The binder covered a largely hydrophobic patch of helices and adjoining loops on an XRE family transcriptional regulator from Shewanella.

Target sequence: MQPSELLDLIRAAYGLTSDYQVMKKFGFSQAGVSNWRVNRSFPNDAILINMAEALDIHLGVLLLHSAIWRQKDPTAKAALESILNMLPYCKYPEDEEAEA

Starting design, a 94-residue helical minibinder: SVEENVTLLNQLVDVFEYLKEEASKLPKSDKKRRERIAKTIDLIINFVQYLINKTKQAMKEDPDNEDVEDMKKFIKKARKFIKKAEKAAKKILS

Backbone model:
Amino acid sequence: MQPSELLDLIRAAYGLTSDYQVMKKFGFSQAGVSNWRVNRSFPNDAILINMAEALDIHLGVLLLHSAIWRQKDPTAKAALESILNMLPYCKYPEDEEAEA
Amino acid sequence: SVEENVTLLNQLVDVFEYLKEEASKLPKSDKKRRERIAKTIDLIINFVQYLINKTKQAMKEDPDNEDVEDMKKFIKKARKFIKKAEKAAKKILS
């Protein structure tokens, strides 16, 4: 997951039409939001706590996405993805249908 | 680097603590969810062991590395975490 996608999830969840509105609603810095929009940095752990609450997403999911985004070693990246796939909100069994 | 491994360990500690909390909220009858949490903790343990092994190999390959003392500190902290995580996974399944 890219940081800009996380920012877009926040805007979608709250009906926000600009990154400025995200900045104002959550008290995020302009520099931080700008860097996330261009995928230059991933939000730090304190900000991810706020975003997890705002999106009603398991904090562990966002922490793993952050770790995977930073990881350069393909073996480590794959191991972290395996951990992510075990978390409750991330698994879609092949033989089960999601409710429409 | 050792600094990156310390940061990653800290993030995985946060994930582990969250998993413990989620397991504590589950009724004892929810064996499936508790087993999934314990399995996820086991995956975290395996990855932290992988980081320990990589760090030990790096020390072996470059014994004059200026970061050797920090690498030793990381290994000690990571081993402590593994012990804690193993106990927690066992308790979750008990």

All structures and effects described here were computed, and none was confirmed by experiment. The binder's first helix lay against target His58, Gly60, Leu80 and Leu87, while its second followed the target from Asp73 to Leu87. Each step made substitutions in the working design, meaning the best design so far, and was judged against it.

Step 1 made Y18D in the first helix, where binder Tyr18 rested on target His58. The predicted effect on binding was an improvement, and the substitution was carried forward. Asp18 hydrogen-bonded to target His58 and Tyr89, and binder Gln11 gained a hydrogen bond to target Asp45. The carboxylate probably suited the two loop residues because both can donate hydrogen bonds.

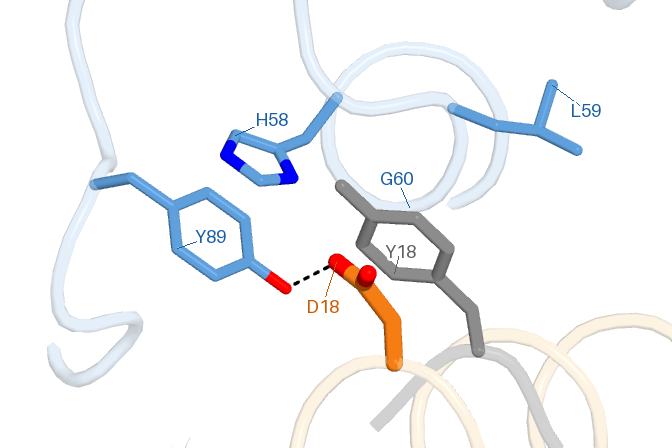
Y18D beside target His58 and Tyr89, with the old side chain gray, the new one orange and target residues blue. Each close-up shows one of several predicted models, with close polar atoms joined by dashes; the discussion ignores those that don't recur across predictions.

Step 2 made K39M in the second helix, where binder Lys39 lay against target Met86. In predicted binding this was neither a gain nor a loss, and Lys39 stayed. Methionine touched the same residue, suggesting that the contact did not depend on charge.

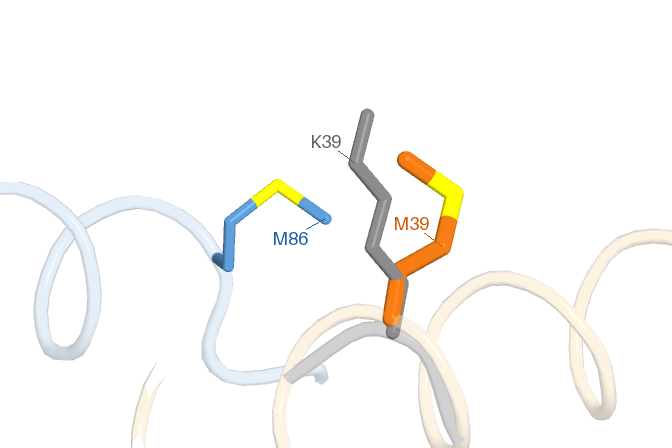
K39M beside target Met86.

Step 3, F47Y, added a hydroxyl to binder Phe47, which sat on target Ala76, Ala79 and Leu80. A large impairment of predicted binding followed, and the variant was dropped. It could not be placed reliably on the target. One possible reason was the cost of burying a hydroxyl among nonpolar side chains.

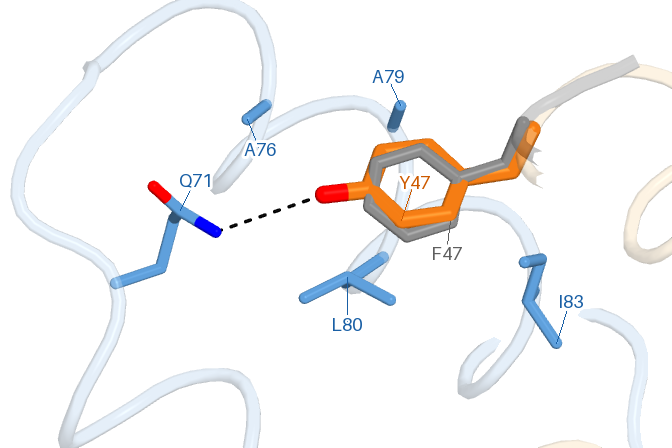
F47Y with target Ala76, Ala79 and Leu80.

Step 4 made R33L at binder Arg33, a second-helix residue with no consistent target contact. The prediction indicated little change in affinity, so Arg33 was retained. Leucine only grazed target Pro88, probably too peripheral a contact to matter.

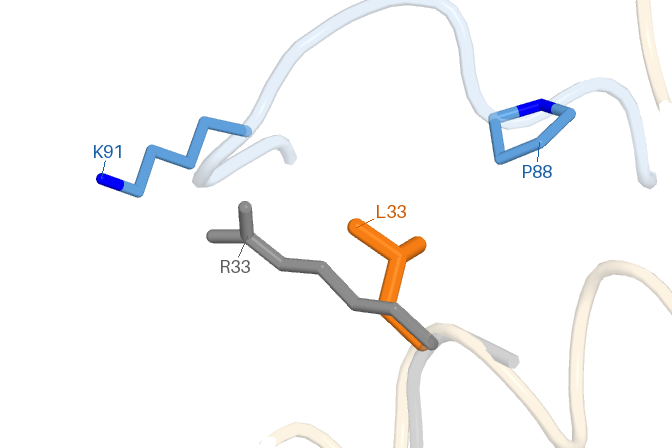
R33L near target Pro88 and Lys91.

Step 5 combined L19F and R36M. Binder Leu19 touched target Leu87 and Pro88, while binder Arg36 hydrogen-bonded to the backbone of target Met86 and Leu87. The pair was predicted to strongly disfavor complex formation and was discarded. No dependable binding geometry emerged. Crowding by phenylalanine and loss of the arginine's hydrogen bonds were both plausible causes.

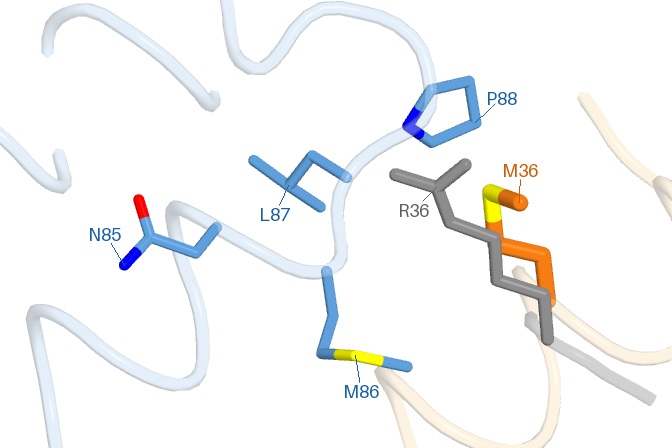
R36M beside target Asn85, Met86, Leu87 and Pro88.

Step 6 paired D18W with V68A. Binder Asp18 bonded to target His58 and Tyr89, whereas Val68, in the binder's third helix, had no regular target partner. Computed binding was essentially unchanged, and neither substitution was kept. Trp18 hydrogen-bonded to His58 and spread over target Gly60, Leu87 and Tyr89, so broader packing may have compensated for the lost carboxylate.

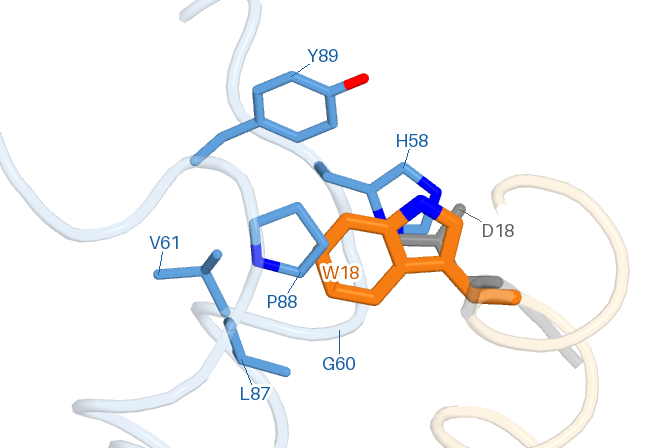
D18W among target His58, Gly60, Leu87 and Tyr89.

Step 7 made D18Y and T40I, replacing the same aspartate along with binder Thr40, which hydrogen-bonded to the backbone of target Met86. The modelled effect was a large reduction in binding, and both were dropped. Tyr18 touched only target His58, and Ile40 met target Met86 and Leu87 without the hydrogen bond. Reversing step 1 probably explained part of the loss, and removing the threonine hydroxyl may have added to it.

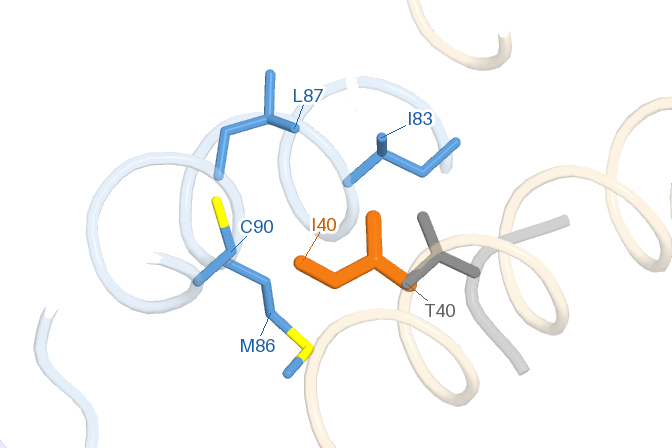
T40I with target Ile83, Met86 and Leu87.

Step 8 made V15W in the first helix, where binder Val15 nestled against target Gly60 and Leu64. For predicted binding this was a major setback, and valine stayed. The complex was too uncertain for its contacts to be read, though the rigid double ring may have fitted poorly against the target helix.

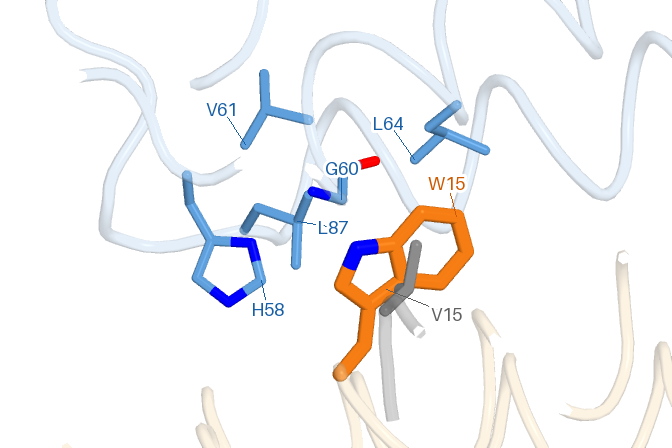
V15W with target Gly60, Val61 and Leu64.

Step 9 combined R36I and T40I, at two binder residues that hydrogen-bonded to the target backbone around Met86. Predicted binding was severely impaired, and the pair was rejected. Ile36 touched target Tyr89 and Pro93, and Ile40 touched target Met86 and Leu87. Backbone carbonyls at a helix end favor hydrogen-bond donors, which hydrocarbon contacts apparently could not replace, though neither substitution was tested alone.

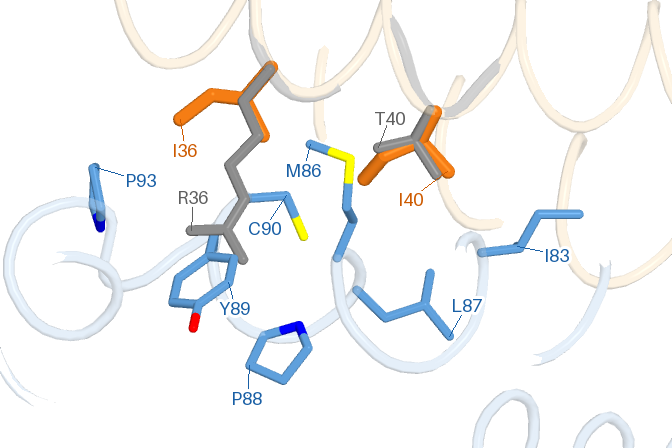
R36I and T40I with target Met86, Leu87, Tyr89 and Pro93.

Step 10 made Q11Y and D18W in the first helix. Binder Gln11 hydrogen-bonded to target Asp45, and binder Asp18 to target His58 and Tyr89. The prediction pointed to an affinity gain, and both entered the working design. Tyr11 kept the Asp45 bond while adding packing against target Leu63 and Ala67. Trp18 covered target His58, Val61, Leu87 and Pro88. Since D18W had been neutral alongside V68A, Tyr11 was the likelier contributor, but the two may have acted together.

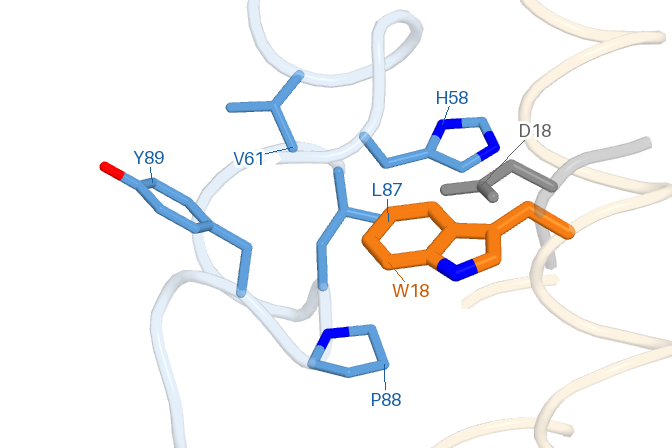
D18W with target His58, Val61, Leu87 and Pro88.

Step 11, V15T, put a polar group of similar size where binder Val15 met target Gly60 and Leu64. It was predicted to disfavor complex formation and was not kept. Thr15 lost both contacts and touched target Leu87 instead, suggesting that a hydroxyl was poorly matched to this nonpolar spot.

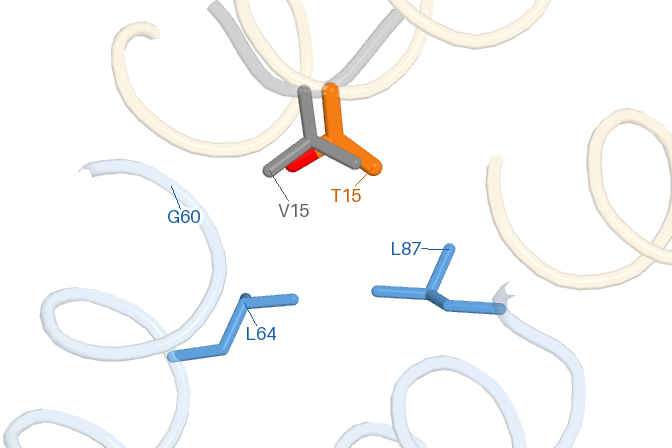
V15T with target Gly60, Leu64 and Leu87.

Step 12 made W18T, removing the binder ring that spanned target His58, Val61, Leu87 and Pro88. Computed binding decreased, so tryptophan remained. Thr18 reached only target His58 and Tyr89, and seemed to offer neither tryptophan's coverage nor aspartate's hydrogen bonds.

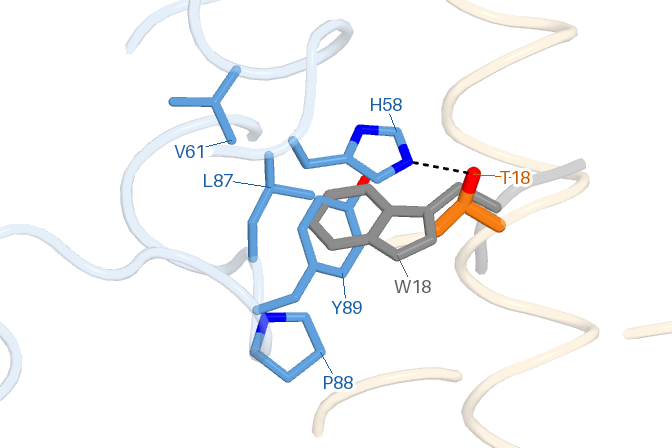
W18T with target His58, Val61, Leu87 and Tyr89.

Step 13, W18Y, put the starting residue back in place of binder Trp18 on that same patch. The expected effect on binding was a reduction, and the working design stood. Tyr18 contacted only target His58, so an aromatic ring alone was apparently not enough to bridge to the target's Leu87 loop.

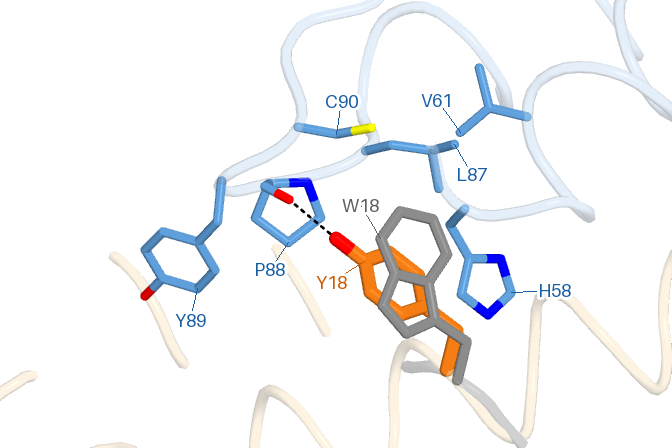
W18Y with target His58, Val61, Leu87 and Pro88.

Step 14 made Y11W, where binder Tyr11 bonded to target Asp45 and leaned on target Leu63 and Ala67. Predicted binding fell far behind that of the working design, which kept tyrosine. Trp11 preserved all those contacts and added target Ser66, so the contacts did not explain the loss.

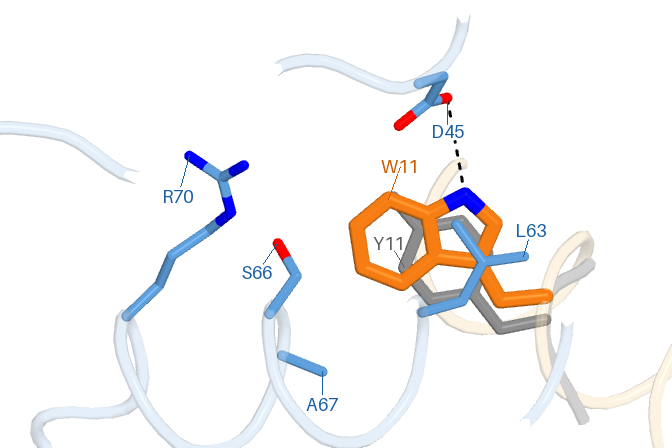
Y11W with target Asp45, Leu63, Ser66 and Ala67.

Step 15 made L8W in the first helix, where binder Leu8 touched target Leu80. Modelled binding was impaired, and leucine was retained. Trp8 lay against target Ala67 instead, perhaps because it was too bulky for the space beside Leu80.

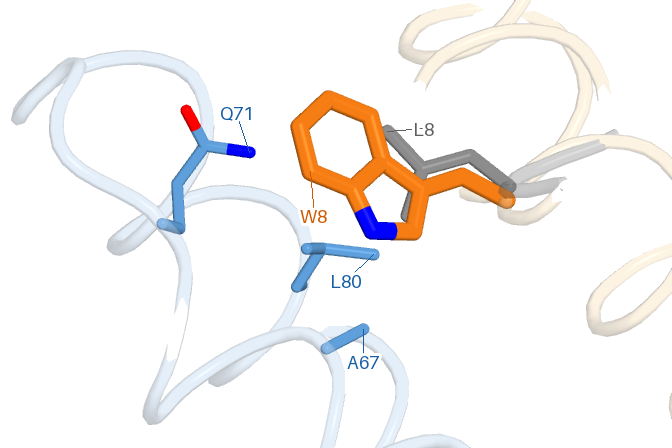
L8W with target Ala67, Gln71 and Leu80.

Step 16 combined W18I and R36W. Binder Trp18 bridged target His58 and the Leu87 loop, and binder Arg36 now bonded to the backbone of target Asn85 and Met86. The prediction signalled a large affinity loss, and both were discarded. Ile18 touched only His58, while Trp36 kept a backbone bond to Met86 and reached target Tyr89 and Cys90. Reduced coverage and loss of the arginine could each have contributed.

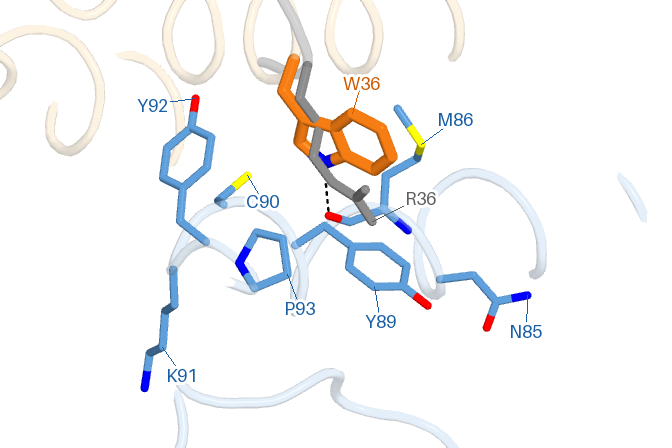
R36W with target Asn85, Met86, Tyr89 and Cys90.

Step 17 made D14I in the first helix, where binder Asp14 only brushed target His58, Gly60 and Leu63. It was predicted to favor complex formation and joined the working design. Ile14 touched the same residues just as lightly, so contacts gave no explanation. Removing a charge beside a partly nonpolar surface may have lowered the cost of shedding water.

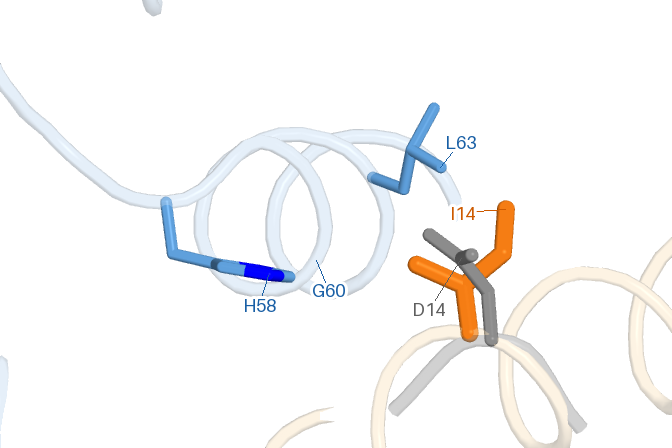
D14I near target His58, Gly60 and Leu63.

Step 18, F47K, introduced a charge where binder Phe47 covered target Ala76, Ala79 and Leu80. Computed binding declined, and phenylalanine stayed. Lys47 held only Leu80, and binder Tyr50 lost its hydrogen bond to target Asp73 and its contacts with target Thr75 and Ala76. The phenyl ring probably both filled this patch and steadied its neighbor.

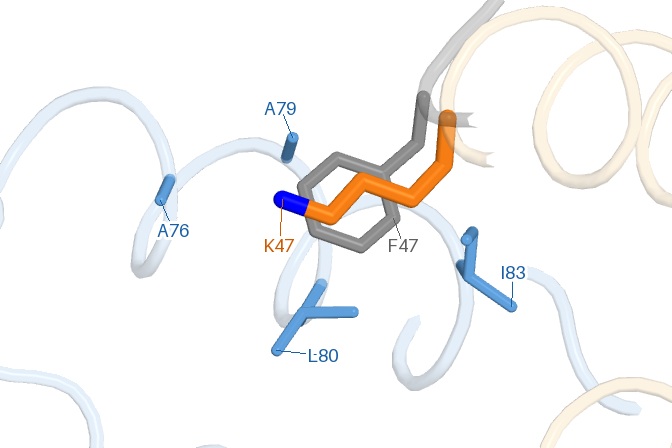
F47K with target Ala76, Ala79 and Leu80.

Step 19 made V15Y at the binder valine facing target Gly60 and Leu64. The predicted effect on binding was neutral, leaving the working design unchanged. Tyr15 additionally reached target Val61, Ile83 and Leu84, while binder Tyr50 lost contact with target Ala76. The site could apparently accommodate a single ring, although the extra packing brought no net benefit.

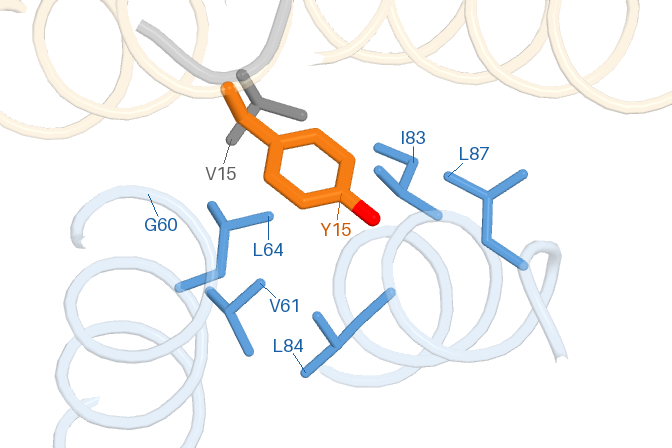
V15Y among target Gly60, Val61, Leu64, Ile83 and Leu84.

The best design overall came from step 17. It differed from the start by Q11Y, D14I and Y18W, ranked far above it in predicted binding, and had a confidently modelled interface.

Final sequence: SVEENVTLLNYLVIVFEWLKEEASKLPKSDKKRRERIAKTIDLIINFVQYLINKTKQAMKEDPDNEDVEDMKKFIKKARKFIKKAEKAAKKILS

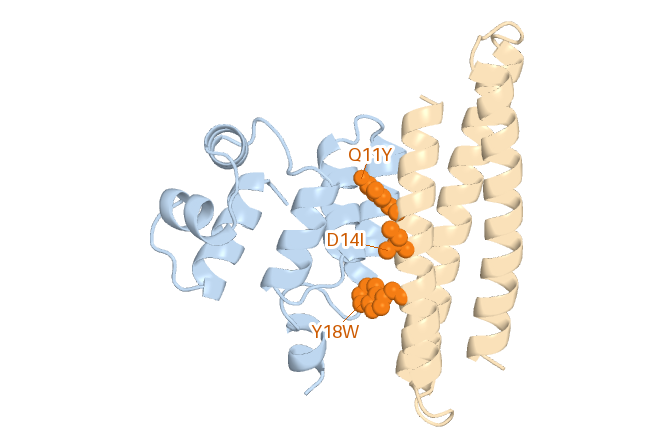
The whole final complex, with the target pale blue, the binder pale orange and the side chains of Q11Y, D14I and Y18W as orange spheres.

On the binder's first helix, the predictions favored hydrophobic coverage combined with a few hydrogen bonds. Tyr11 supplied both at target Asp45, Leu63 and Ala67. Position 18 did best with tryptophan spanning target His58 and the Leu87 loop, or with aspartate bonding to His58 and Tyr89. Isoleucine was preferred to aspartate at 14, valine or tyrosine served at 15, and leucines remained at 8 and 19.

On the second helix, the favored design kept Phe47 on target Ala76, Ala79 and Leu80, with binder Leu43 and Ile44, which were never varied, against target Ile83. Binder Arg36 and Thr40 offered hydrogen-bond donors near the backbone of target Met86, and binder Tyr50 and Lys54 paired with target Asp73. Binder positions 33 and 39 tolerated the hydrophobic replacements tried. The predictions argued against tryptophan at binder positions 8, 11 and 15, threonine at 15 or 18, tyrosine at 18, and tyrosine or lysine at 47. They also disfavored every variant that replaced Arg36 or Thr40, although those substitutions were only tested in pairs.